Side-chain swaps in a minibinder against a methyltransferase

The target is Methyltransferase type 11 from Pseudomonadota, possibly a single domain of it: METESSSTPYQDFARVQMLPFVPQQARRVLDVGCHMGGFGRALKARGQTEVWGVEPNPDTASVAARSLDRVLTGLFSAELALPDHYFDAVVFNDVLEHMPDPWAALKLAAGKLAPQGSIVASIPNLRHIDNLLHIVRDRDFNYEATGIRDRTHLRFYTRKSLPRLFEESGLEILALEGINEDWWTPSLPRRLAFRVFKSFLADTRHIQYAVVARPISGA

The starting minibinder: MKEKEEKLKEKIIKALYKKIEELSKEGKNKEIEQDLTIVLLFLMIAETPEQSVVVFKFVKFFIKEYGIKDVDLEEIEEMIKLLEEEIKNQ

The predicted pose of the binder on its target:
Amino acid sequence: METESSSTPYQDFARVQMLPFVPQQARRVLDVGCHMGGFGRALKARGQTEVWGVEPNPDTASVAARSLDRVLTGLFSAELALPDHYFDAVVFNDVLEHMPDPWAALKLAAGKLAPQGSIVASIPNLRHIDNLLHIVRDRDFNYEATGIRDRTHLRFYTRKSLPRLFEESGLEILALEGINEDWWTPSLPRRLAFRVFKSFLADTRHIQYAVVARPISGA
Amino acid sequence: MKEKEEKLKEKIIKALYKKIEELSKEGKNKEIEQDLTIVLLFLMIAETPEQSVVVFKFVKFFIKEYGIKDVDLEEIEEMIKLLEEEIKNQ
């Protein structure tokens, strides 16, 4: 009697929660790992936005192409025919953790940004309370088919390690915020205990972090 | 006092892991397992007497609520009193 396993963060609320991090005035946006184009459709619904996508699965990419301005099938790489200095935002919604070399991906994305452009990313939070409790309870790290310990994840990040990733990639962070708070509601005593241990627990409430970053001048 | 507190924490942690193992084998009480695991985490990270008082009060509550038998409630109550006196004298 299996209930549905927890979805990946972007399948739940990550896409809606990420819209505010893309500037309202952005006119050209690249959605890396665009899947069927859902995020791009949401961007276009709020205004006149040219949205490109990159998606490795050709069937999924062809669906996205019905609603996005352009979709390139393949992995995000220098081999794709993407214009330099063109996009007001390059978006990585739950994509960087699947990449063997996210540093290279971020450097490449920086070259595609128009002046004043930004990189916008959502990334799973290794310190989310469910993962911490798994480690405490089981003293183990058991890979799963979905979620934070998804066996397809190659990179794991925390609120502390995300600035290091972006800085090492020549970027400075403009925003770093938790998104998609887990909705299990602890008992009143547990809520009071979370207040007492706030310093330790502050970065464990959200399943993902949203990052907005820009190239460091002279990088 | 620190030695007494640490020995009591060790006893409580052992009892909590035992109870969690029992509940896990039954497969029915996932919310209780989460509550007890949260208390384990707090026992491990508490640093101040104020934090310890909160944690020991949670332990007392859960021992009563879930019938955990390997821990002496009077010992916990005595530790809470000692810690509250320490806080008062700071």

All structures and binding outcomes here are computed by a model rather than measured.

1. Q: In helix 2, binder F42 rests on target A193, F194, F197 and L201; in helix 3, V54 touches target V196. What comes of swapping F to L at position 42 and V to F at position 54? A: The pair outperforms the start in silico and becomes the incumbent. L42 keeps only F197, while F54 spreads over target L192, A193, V196 and F197. The two may share this hydrophobic surface better, though neither swap is tested alone.

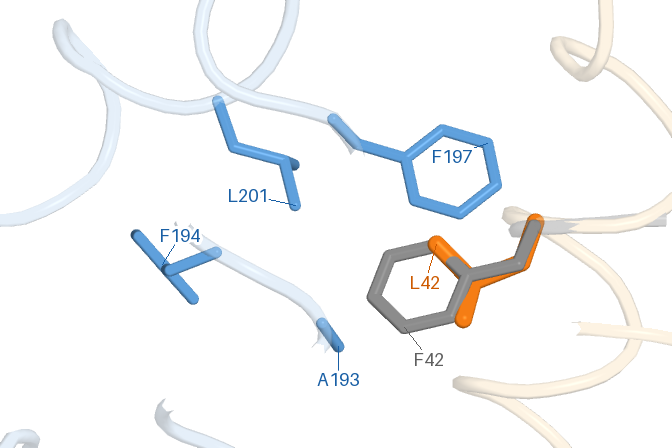
F to L at position 42 beside target A193, F194, F197 and L201, with the old side chain gray, the new orange and the target's residues blue. Throughout, dashed lines are the polar contacts of just the one model drawn; the description keeps to bonds found in a majority of the models.

2. Q: Binder E33 forms a salt bridge with target R137, and L42 touches target F197. What about E to K at position 33 with L to W at position 42? A: Predicted affinity decreases sharply. W42 reaches target P189, A193 and F197, but K33 has no lasting partner. The charge reversal near R137 or tryptophan's bulk could be responsible.

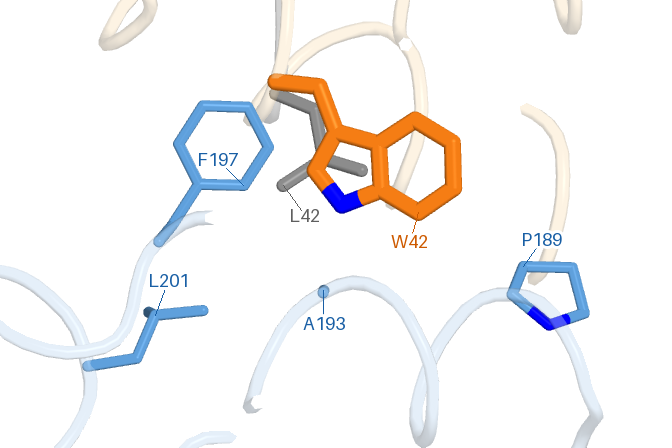
L to W at position 42, with target P189, A193, F197 and L201.

3. Q: Binder Q51 hydrogen-bonds to the backbone of target V196 and touches F197, while F54 covers the neighboring hydrophobic patch. How do Q to R at position 51 and F to Y at position 54 fare? A: They are strongly disfavored by the calculation, which cannot place the binder reliably. A charge and a hydroxyl may be costly against so nonpolar a surface.

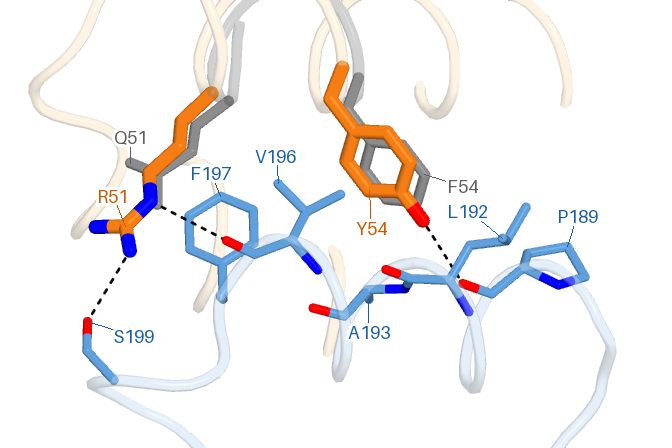
Q to R at position 51 and F to Y at position 54, near target L192, A193, V196 and F197.

4. Q: Binder L42 and V55 both lean on target F197. What follows from L to V at position 42 and V to E at position 55? A: This round is predicted to be very damaging, and the binding arrangement becomes uncertain. Valine shortens one contact and glutamate brings a charge to the other, plausibly leaving F197 poorly covered.

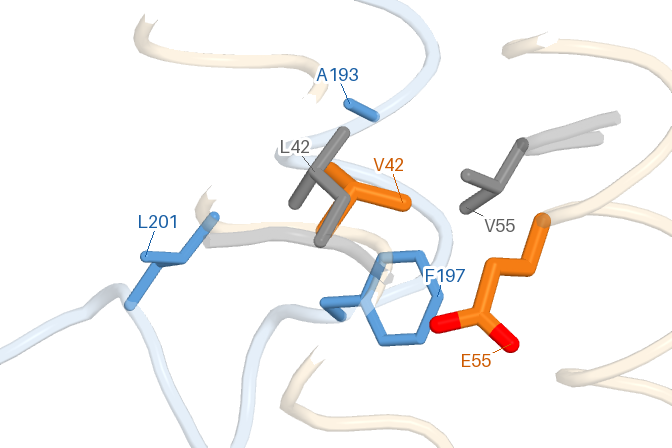
L to V at position 42 and V to E at position 55, near target A193, F197 and L201.

5. Q: In helix 2, binder Q34 grazes target D130, L133 and R190, and L41 lies against target L133 and V136. What happens with Q to F at position 34 and L to N at position 41? A: The design badly underperforms in silico, with no trustworthy docking. Either swap could mismatch its surroundings: a ring among charges, or a polar amide among hydrocarbons.

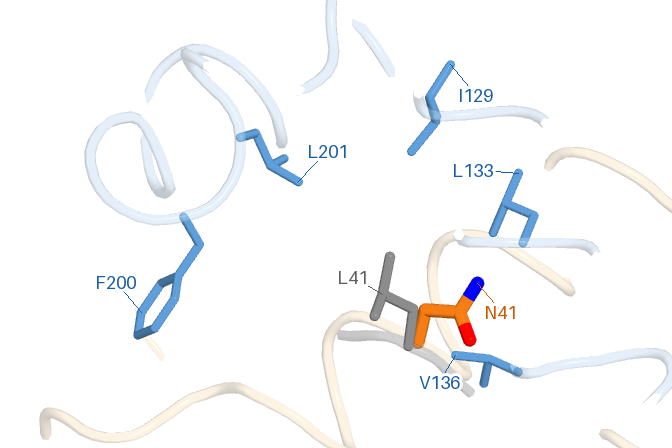
L to N at position 41, with target L133, V136 and F200.

6. Q: Binder I20, in helix 1, touches target R137, and L40, in helix 2, touches target V136. How do I to F at position 20 and L to K at position 40 compare? A: Predicted affinity decreases. F20 still meets R137, and K40 hydrogen-bonds to the V136 backbone but sits near the target's positive R139. Repulsion may contribute, as may binder Y17 losing its own bond to that backbone.

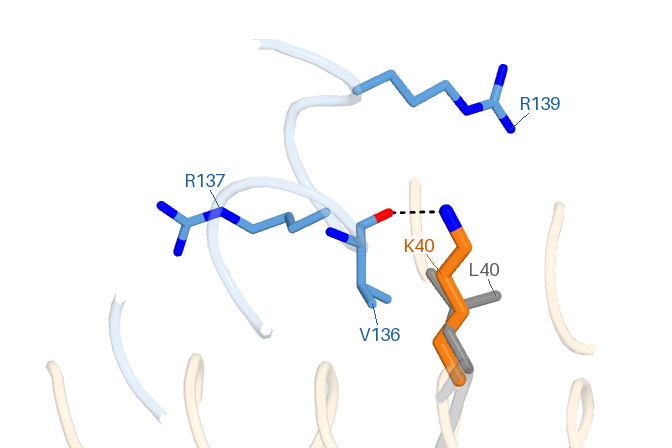
L to K at position 40, with target V136, R137 and R139.

7. Q: Binder Q34 only brushes the target, and F58, in helix 3, rests on target P189. What of Q to D at position 34 and F to M at position 58? A: The combination is predicted to be advantageous and becomes the incumbent. D34 forms a salt bridge with target R137, while M58 keeps P189. An acid probably suits this arginine-rich edge, although methionine may share the credit.

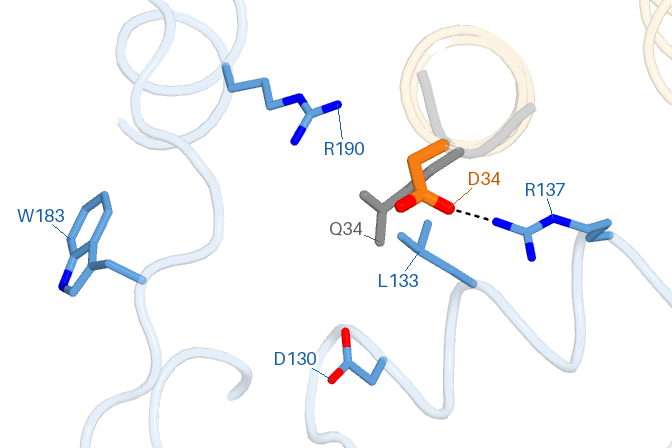
Q to D at position 34, with target D130, L133, R137 and R190.

8. Q: Binder T37, in helix 2, nestles against target L133, V136 and R137, and M58 touches target P189. What results from T to M at position 37 and M to F at position 58? A: The calculation heavily disfavors them and finds no dependable placement. Since earlier incumbents carried F58, the likelier cause is methionine crowding the space threonine fills.

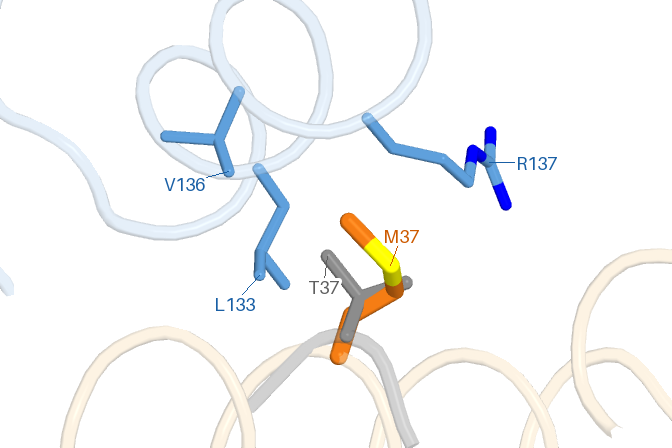
T to M at position 37, with target L133, V136 and R137.

9. Q: Binder E33 now just skims target R137, and L42 still touches target F197. What about E to K at position 33 with L to M at position 42? A: The variant underperforms the incumbent in silico. M42 adds target A193, but K33 again finds no stable contact. The lysine shared with round 2 suggests that positive charge is unwelcome here, without proving it.

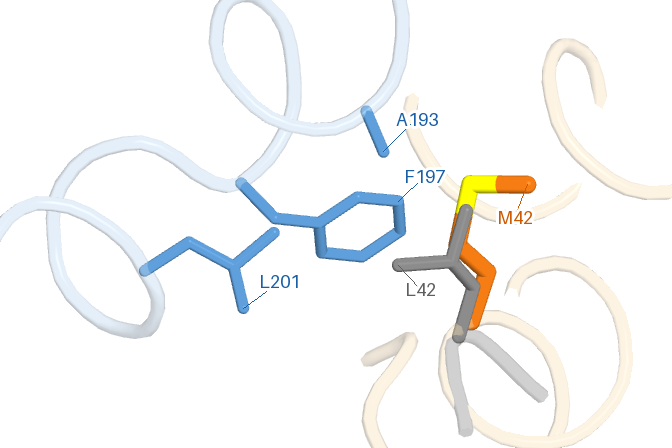
L to M at position 42, with target A193, F197 and L201.

10. Q: Binder T37 meets target L133, V136 and R137, and I38 meets target L133, W184 and R190. How do T to R at position 37 and I to M at position 38 fare? A: Predicted affinity decreases steeply. R37 retains only L133, M38 lies on target W183, R190 and A193, and binder D34 loses its bridge to R137. As in round 8, a long side chain at 37 may not fit.

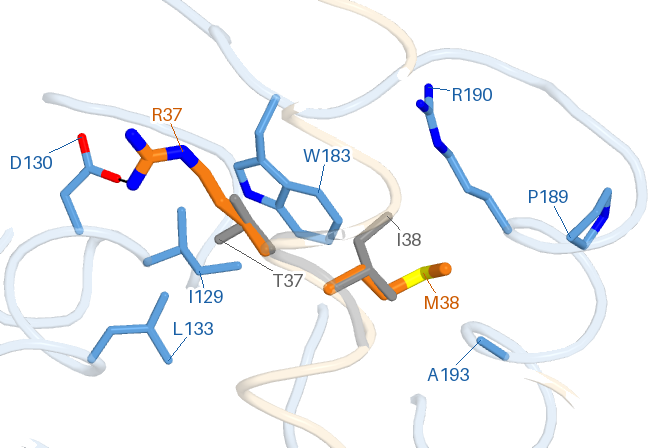
T to R at position 37 and I to M at position 38, with the old binder laid onto the new pose near target L133, W183, R190 and A193.

11. Q: Binder E33 lightly touches target R137, with which D34 forms a salt bridge. What comes of E to W at position 33 and D to Q at position 34? A: The pair is disfavored by the calculation. W33 lies against R137 and Q34 hydrogen-bonds to target R190, but these neutral contacts apparently cannot replace two negative charges.

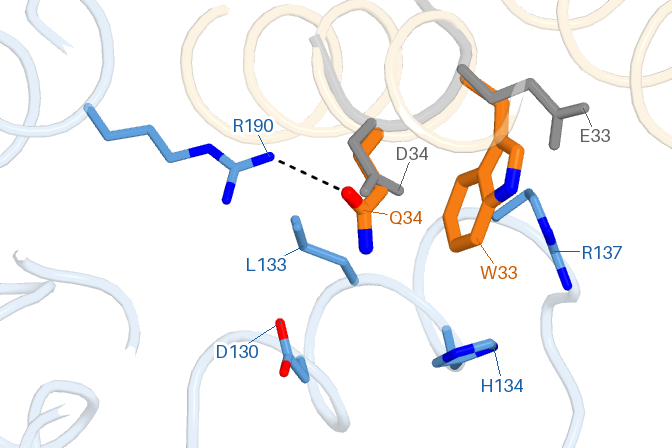
E to W at position 33 and D to Q at position 34, near target H134, R137 and R190.

12. Q: Binder L40 touches target V136, and V55 touches target F197. What follows from L to I at position 40 and V to Y at position 55? A: The round is predicted to be highly damaging. I40 keeps V136, whereas Y55 makes no persistent target contact. Tyrosine may be too large for valine's place beside F197.

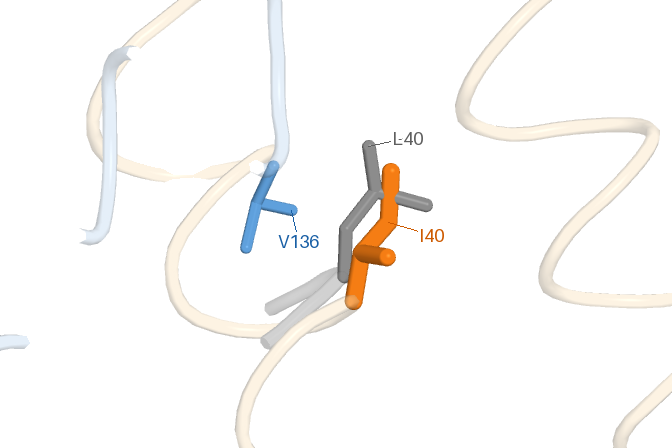
L to I at position 40, with target V136.

13. Q: Binder A46, in the loop after helix 2, touches target F197, and F54 spans target L192, A193, V196 and F197. What about A to V at position 46 with F to L at position 54? A: In silico, the design underperforms by a wide margin. V46 keeps F197, while L54 holds only V196. Leucine's shape may fit poorly, or valine may crowd the loop; the contacts do not settle which.

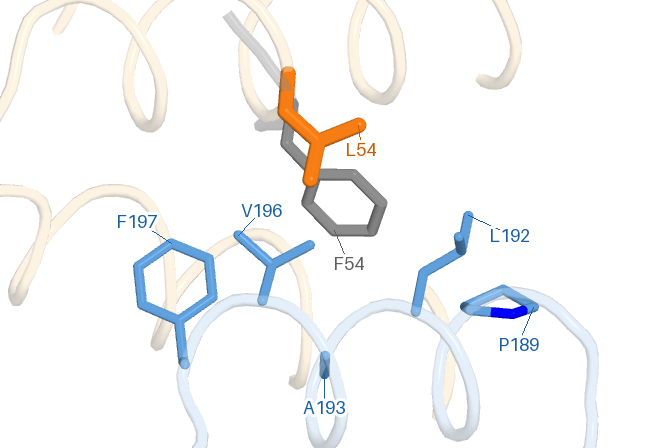
F to L at position 54, with target L192, A193, V196 and F197.

14. Q: Binder I38 contacts target L133, W184 and R190, while K57, in helix 3, has no regular target partner. What happens with I to L at position 38 and K to M at position 57? A: Predicted affinity increases, giving a new incumbent. L38 settles against target W183 and W184, and M57 remains off the interface. Leucine may fit the tryptophans better, though removing a positive charge could also help.

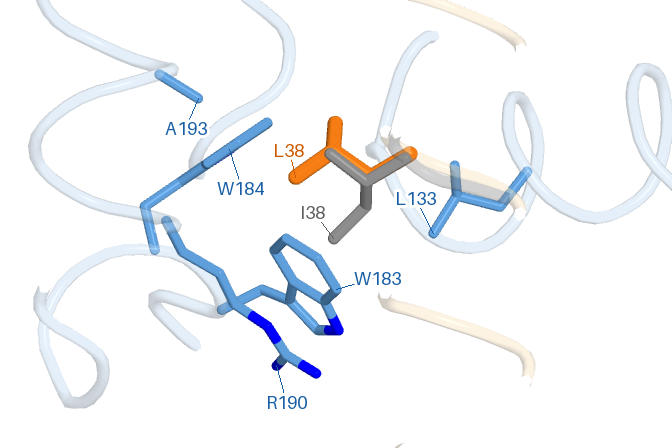
I to L at position 38, with target L133, W183, W184 and R190.

15. Q: Binder I45, in helix 2, rests on target F197 and F200, and loop residue D72 lies off the interface. How do I to V at position 45 and D to E at position 72 compare? A: They are predicted to be tolerated, with little change, so the incumbent stays. V45 keeps both rings and E72 stays clear of the target, suggesting that a smaller branched side chain suffices at 45.

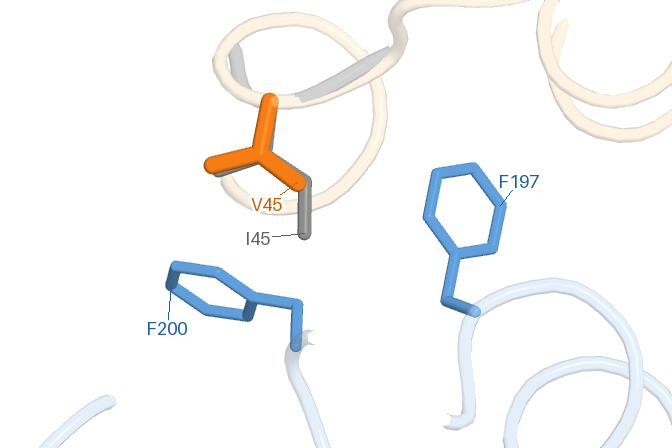
I to V at position 45, with target F197 and F200.

16. Q: Binder L40 touches target V136, and F54 covers target L192, A193, V196 and F197. What of L to I at position 40 and F to V at position 54? A: Predicted affinity is about level, and the incumbent remains. I40 keeps V136, and V54 keeps L192 and V196. The ring at 54 therefore seems dispensable here, and suspicion shifts toward Y55 in round 12 and V46 in round 13.

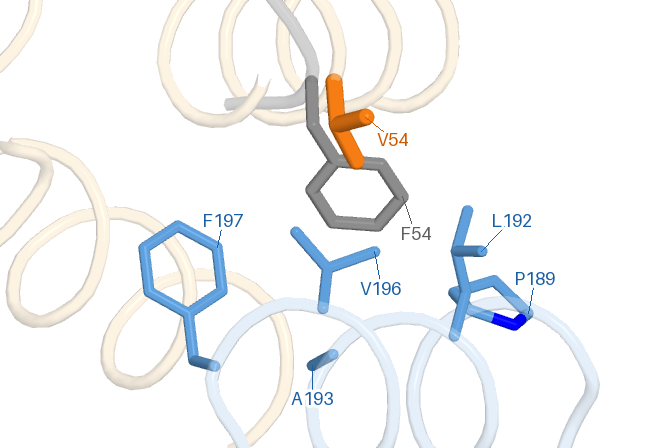
F to V at position 54, with target L192, A193, V196 and F197.

17. Q: Binder K30, in helix 2, grazes target D130, and L41 touches target V136. What results from K to A at position 30 and L to A at position 41? A: The calculation disfavors the pair. A30 loses contact and A41 keeps V136, while binder L38 leaves target W183 and Q51 loses its backbone hydrogen bond. Leucine's bulk may help seat the helices, though losing K30 could matter too.

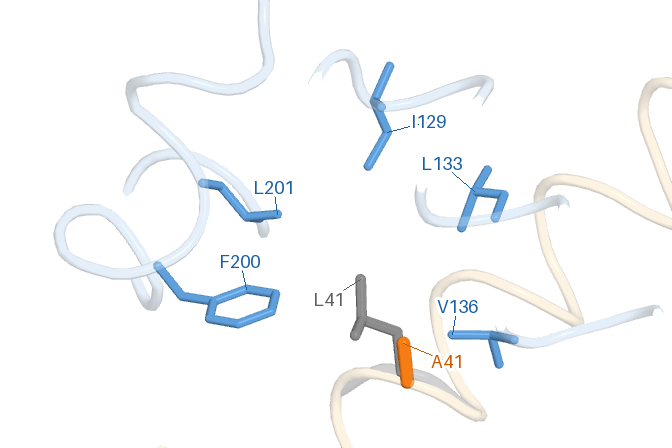
L to A at position 41, with target L133, V136 and F200.

The best design overall comes from round 14 and far outperforms the start in silico, with a confidently modelled interface. It carries D34, L38, L42, F54, M57 and M58: MKEKEEKLKEKIIKALYKKIEELSKEGKNKEIEDDLTLVLLLLMIAETPEQSVFVFMMVKFFIKEYGIKDVDLEEIEEMIKLLEEEIKNQ

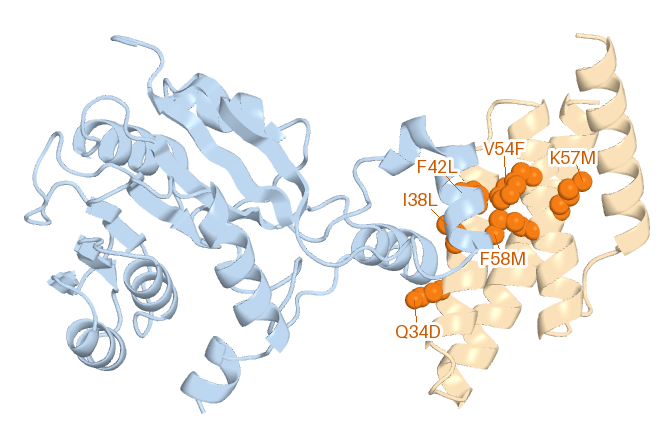
The final complex, with the target pale blue, the binder pale orange and side chains that differ from the start as orange spheres.

What does this target want? The predictions favor a hydrophobic face bordered by acids. Binder L42, I45, A46 and F54 cover target F197 and its neighbors, with valine tolerated at 45 and 54, while Q51 hydrogen-bonds to the target's V196 backbone. Binder L38 meets target W183 and W184. Binder L40, L41, M44 and a compact T37 gather around target V136, whose backbone bonds to binder Y17.

At the edge, binder E31 and D35 pair with target R190, and E33 with R137. D34 is also favored, although in the final model it rests on target L133 and W183 rather than bridging to R137.

The predictions argue against positive charge at binder positions 33 and 40, long side chains at 37, charged or bulky ones at 55, and small or polar ones at 41. Because every round pairs two swaps, these preferences remain inferences.